# Swapping side chains on a minibinder against a mycobacterial protein

A tryptophan on an arginine-rich helix is the most distinctive residue of this site. It belongs to the target, a pyridoxamine 5'-phosphate oxidase putative domain-containing protein from Mycobacteriaceae.

Target sequence: MFQAIHASHNGCLYKVELQGTGDIADLVREHRLETVTTRAGDVFWFTPATHSSHTQLNRRATELLITTTGFTAQQVPLLRGNVVITGIDAHGNPAGLSDPQLRRLANVEPNARELWVLSRRYIRDDRAQRRAARATQVTHMDAITRPWT

Starting 92-residue minibinder: MSIEELLDEMEELVYKLLGNDDNDEEDDRLMKIFFIVSFYILKNPDDEEAIKLAKKHKKVFKKFAKIFKQAGSKNGKYVKKIVKDILKLIKD

Nobody has measured binding here: the structures and outcomes are all computed predictions. Each mutant is compared with the parent, meaning the best design so far, and every swap is in the binder.

## 1. L18Q

What L18Q does, basically, is reduce predicted binding. In helix 1, L18 rests against target W116 and R120, and its backbone hydrogen-bonds to target R127. Glutamine only grazes those arginines, probably because its polar amide is a poor substitute for a greasy side chain here. The parent stays.

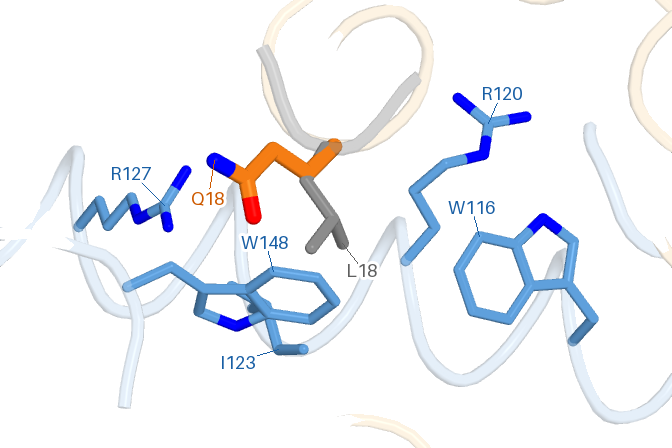
L18Q near target W116, R120 and R127, with the old side chain gray, the new one orange and target residues blue. Here and below, any dashes link polar atoms that lie close in one sampled model; only those that persist from model to model count as bonds in the text.

## 2. S73E

Applied to this binder, S73E is predicted to be highly detrimental to binding. The loop serine sits at the fringe of target R60, E63, E109, P110 and L115, and with glutamate the binder cannot be placed reliably. A larger, negative side chain is plausibly repelled by the target glutamates. Serine stays.

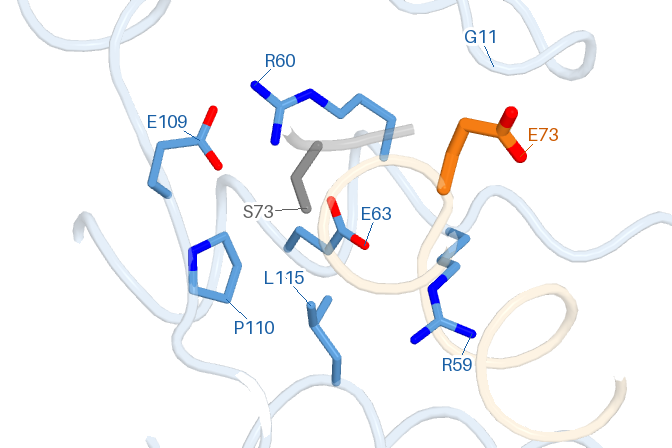
S73E laid onto the parent's pose, near target R60, E63 and E109.

## 3. I67V

Predicted binding after I67V: about unchanged. Like isoleucine, valine in helix 3 lies against target W116, S119 and I123, although a backbone hydrogen bond to target R59 disappears. The extra carbon seems dispensable, but the swap is not kept.

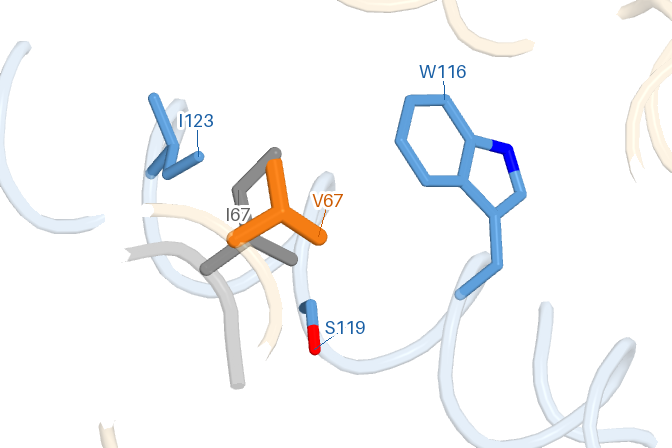
I67V beside target W116, S119 and I123.

## 4. G72A+V79L

Modelled affinity for G72A+V79L is improved. V79 in helix 4 has no consistent partner, whereas leucine reaches target A112 and L115. Loop position 72 trades faint contact with target R60 and E63 for faint contact with target G11. The new hydrophobic packing is the likelier explanation, though neither swap is tested alone. This becomes the parent.

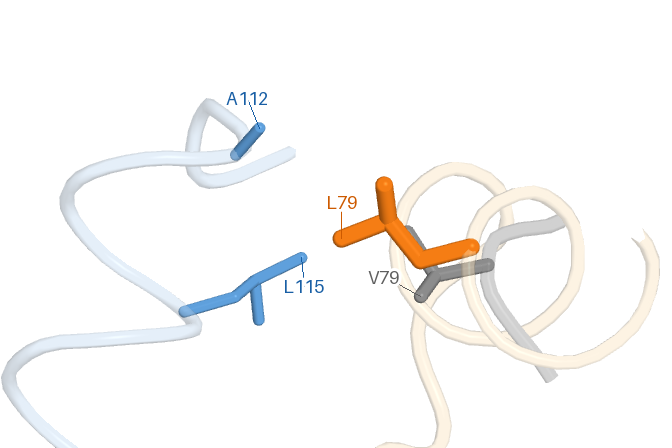
V79L beside target A112 and L115.

## 5. D27Q+K74H

What D27Q+K74H does is sharply reduce predicted binding. D27 in helix 2 hydrogen-bonds to target W116, contacts target V117 and forms a salt bridge with target R120. Glutamine merely leans on target R113 and W116, perhaps being too long to make the hydrogen bond. In helix 4, histidine keeps lysine's backbone bond to target E109 but loses the packing. Either swap could be responsible, and both are dropped.

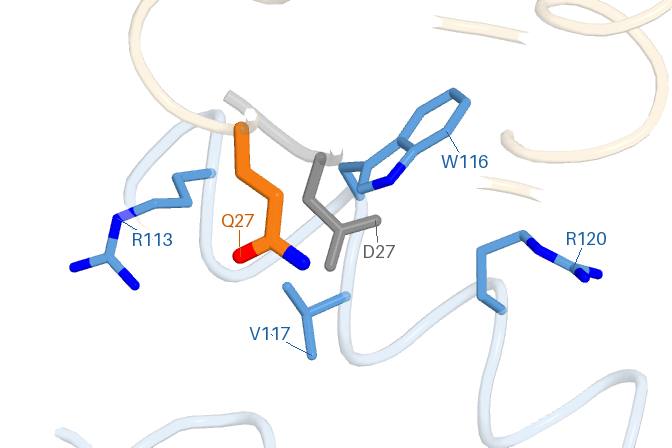
D27Q among target R113, W116, V117 and R120.

## 6. M31I+I67F

On this parent, M31I+I67F is predicted to be roughly neutral for binding. Position 31 in helix 2 still covers target A112 and W116, and position 67 still meets target W116, S119 and I123. Both apparently accept other hydrophobic shapes. The parent is unchanged.

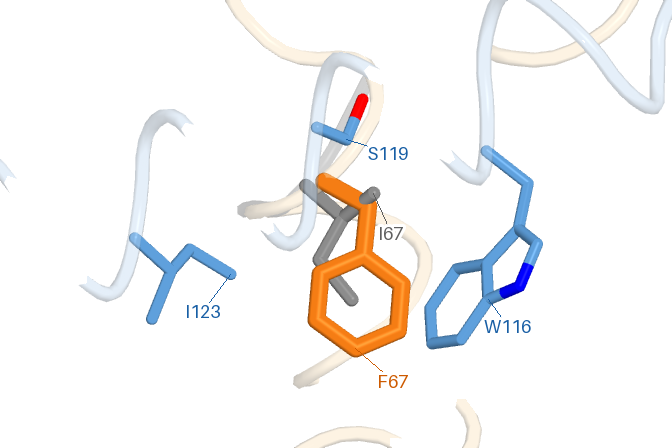
I67F against target W116, S119 and I123.

## 7. N20P

Expected binding after N20P: greatly reduced. Loop residue N20 makes a backbone hydrogen bond to target R124, while the mutant has no trustworthy docked structure. Proline restricts the backbone and lacks an amide hydrogen, so it may distort this loop. Asparagine stays.

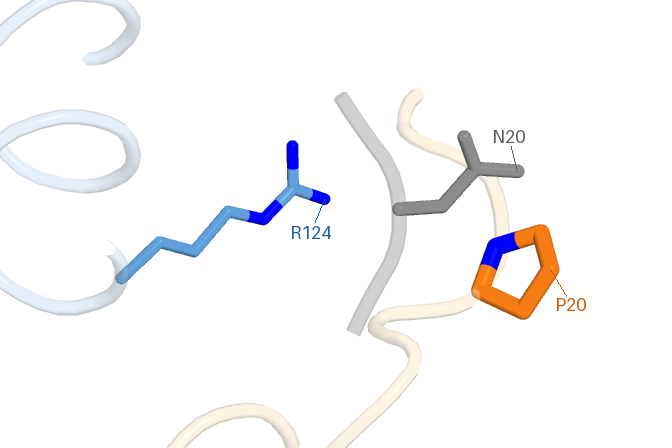
N20P next to target R124.

## 8. A71V+N75V

Computed affinity for A71V+N75V is badly compromised. Loop position 71 goes from brushing target L115 to resting on target W116. In helix 4, N75 gives up hydrogen bonds to target E109 and the target P110 backbone, and valine sits against target A112 and L115 instead. The added greasy contact may not repay the lost polar bonds, though the swaps cannot be separated. Neither is kept.

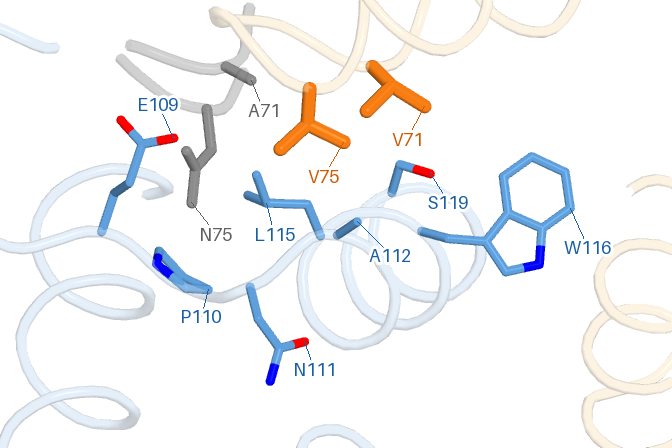
A71V+N75V near target E109, P110, A112, L115 and W116.

## 9. L30F+I67A

Basically, L30F+I67A leaves predicted binding about where it was. Phenylalanine in helix 2 touches target W116 just as leucine does. Alanine loses the packing against target W116, S119 and I123, but its backbone bonds to target R59 and S119. Either that packing matters little or F30 compensates. The parent stands.

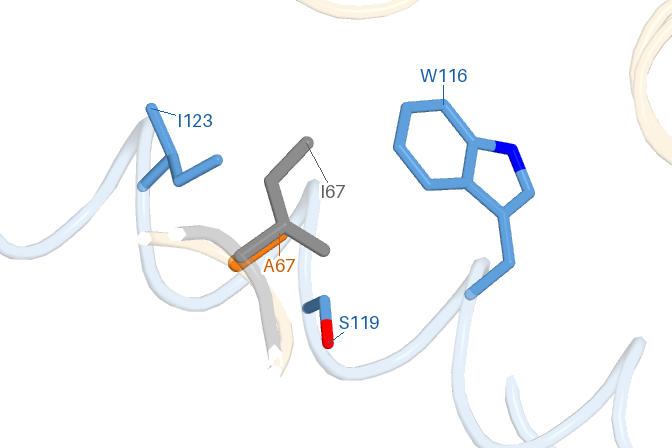
I67A facing target W116, S119 and I123.

## 10. I67T

I67T is predicted to be strongly beneficial for binding. Threonine has the same partners as isoleucine, target W116, S119 and I123, and the same backbone bond, so its contacts don't explain the gain. Elsewhere, binder F68 picks up target W116, and binder L17 moves from that ring to target R120. A small branched side chain with a hydroxyl may suit this partly polar spot. I67T joins the parent.

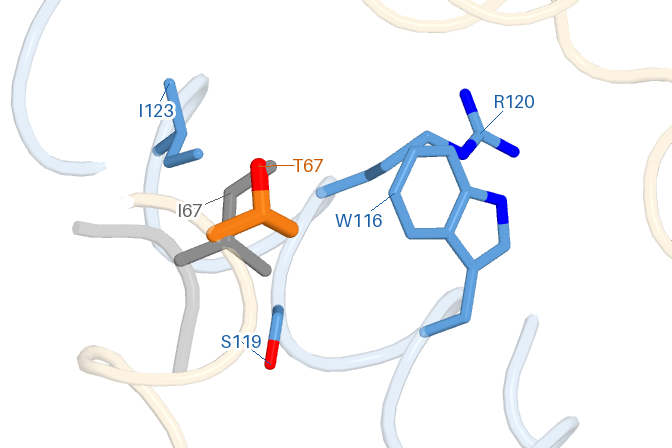
I67T among target W116, S119, R120 and I123.

## 11. L18W+Q70H

Modelled binding after L18W+Q70H: much weaker. Tryptophan keeps leucine's contact with target W116 but exchanges target R120 for I123. Q70 in helix 3 hydrogen-bonds to target R59 and lies along target S119, Y122 and I123, whereas histidine only touches the arginine. Added bulk, lost hydrogen bonds or both could be the cause. The pair is discarded.

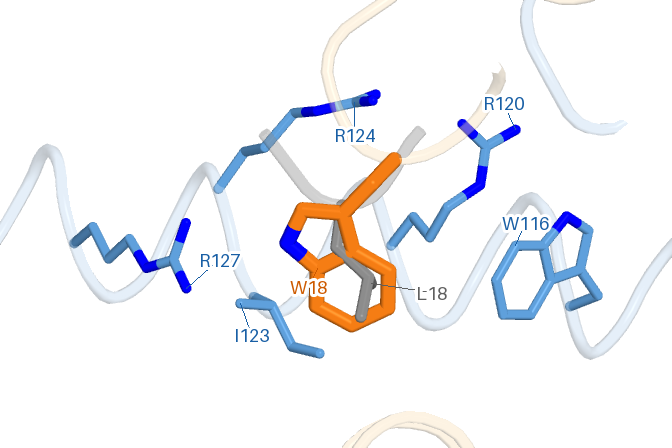
L18W near target W116, R120 and I123.

## 12. L17A+D27N

Predicted affinity for L17A+D27N comes out improved. N27 loses aspartate's salt bridge to target R120, but preserves the hydrogen bond to target W116 and adds contact with target R113. In helix 1, A17 packs against target W116 in place of R120, and binder V14 also reaches the ring as binder L18 leaves it. Length may matter more than charge at position 27, though the credit cannot be split. Both swaps go forward.

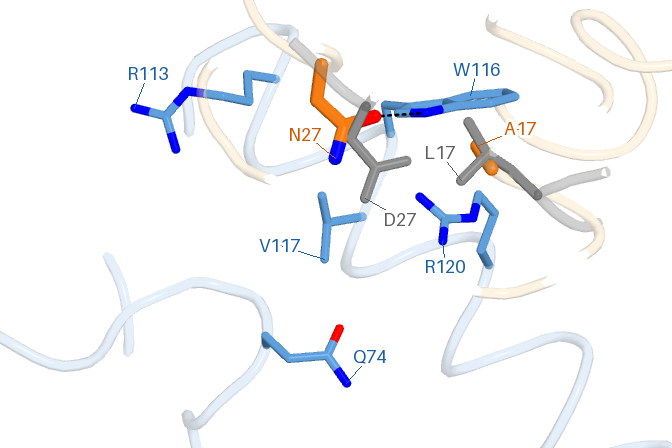
L17A+D27N around target R113, W116, V117 and R120.

## 13. T67N

What T67N does is lower expected binding. Asparagine retains threonine's contacts with target W116 and S119 and even adds a backbone bond to the latter, so the contacts offer no explanation. Polarity alone seems insufficient here. Threonine stays.

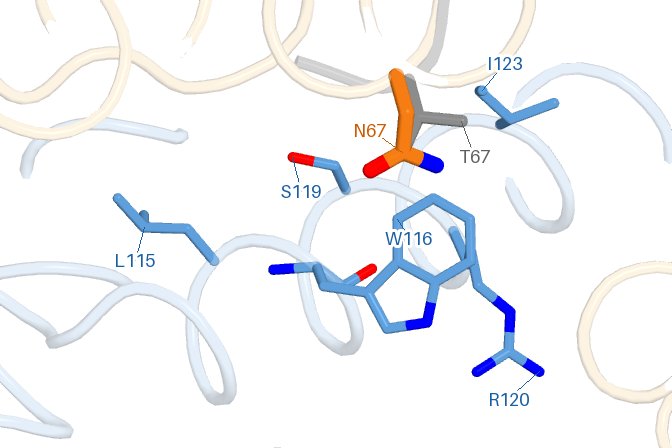
T67N beside target W116, S119 and I123.

## 14. K66R

In this binder, K66R is predicted to have little effect on binding. Lysine and arginine both put a positive charge from helix 3 near target R127, so any repulsion presumably persists. The swap is not adopted.

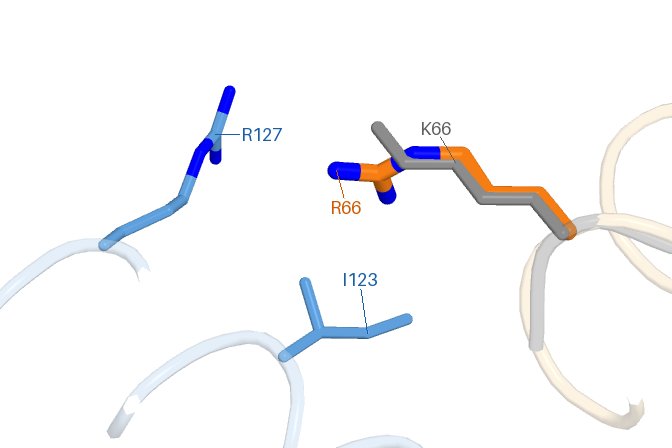
K66R near target I123 and R127.

## 15. A72Y+K74Y

Computed binding after A72Y+K74Y: severely reduced. In the current parent, A72 nestles against target R59 and R60 with a backbone bond to target E63, while K74 holds target E109. In the mutant the binder shifts, with Y72 on target L115, W116 and S119, and Y74 just skimming target E63. The rings may be too bulky for the original arrangement. Neither is retained.

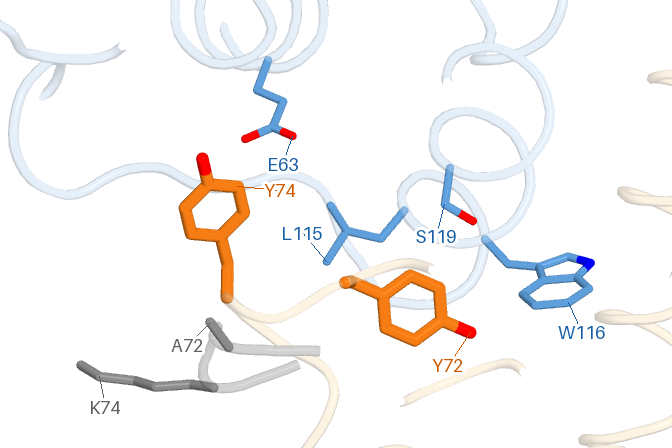
A72Y+K74Y near target E63, L115, W116 and S119, with the parent laid onto the new pose.

## What this target wants

The best design is mutant 12, carrying L17A+D27N+I67T+G72A+V79L, and it is predicted to bind far better than the start.

Final sequence: MSIEELLDEMEELVYKALGNDDNDEENDRLMKIFFIVSFYILKNPDDEEAIKLAKKHKKVFKKFAKTFKQAASKNGKYLKKIVKDILKLIKD

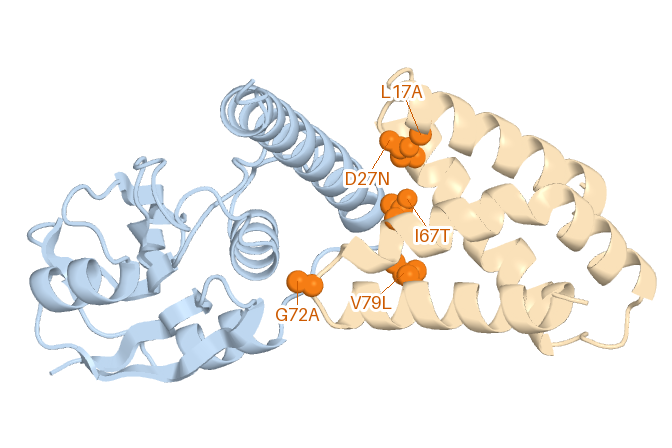
The final complex, with the target pale blue, the binder pale orange and side chains changed from the start as orange spheres.

The predictions favor surrounding target W116 with hydrophobic side chains at binder positions 14, 17, 30, 31, 64 and 68, plus a short hydrogen-bond acceptor at 27. Threonine at 67 is the only gain traced to a single swap. Leucine at 79, introduced with alanine at 72, covers target A112 and L115.

Around that core, the models favor keeping the polar links: binder N20 to target R124, binder Q70 to target R59, binder S73 to target E63, and binder K74 and N75 to target E109.

They disfavor glutamine at 18, proline at 20, glutamate at 73 and asparagine in place of threonine at 67. The pairs D27Q+K74H, A71V+N75V, L18W+Q70H and A72Y+K74Y also fare poorly, and each sacrifices hydrogen bonding to the target.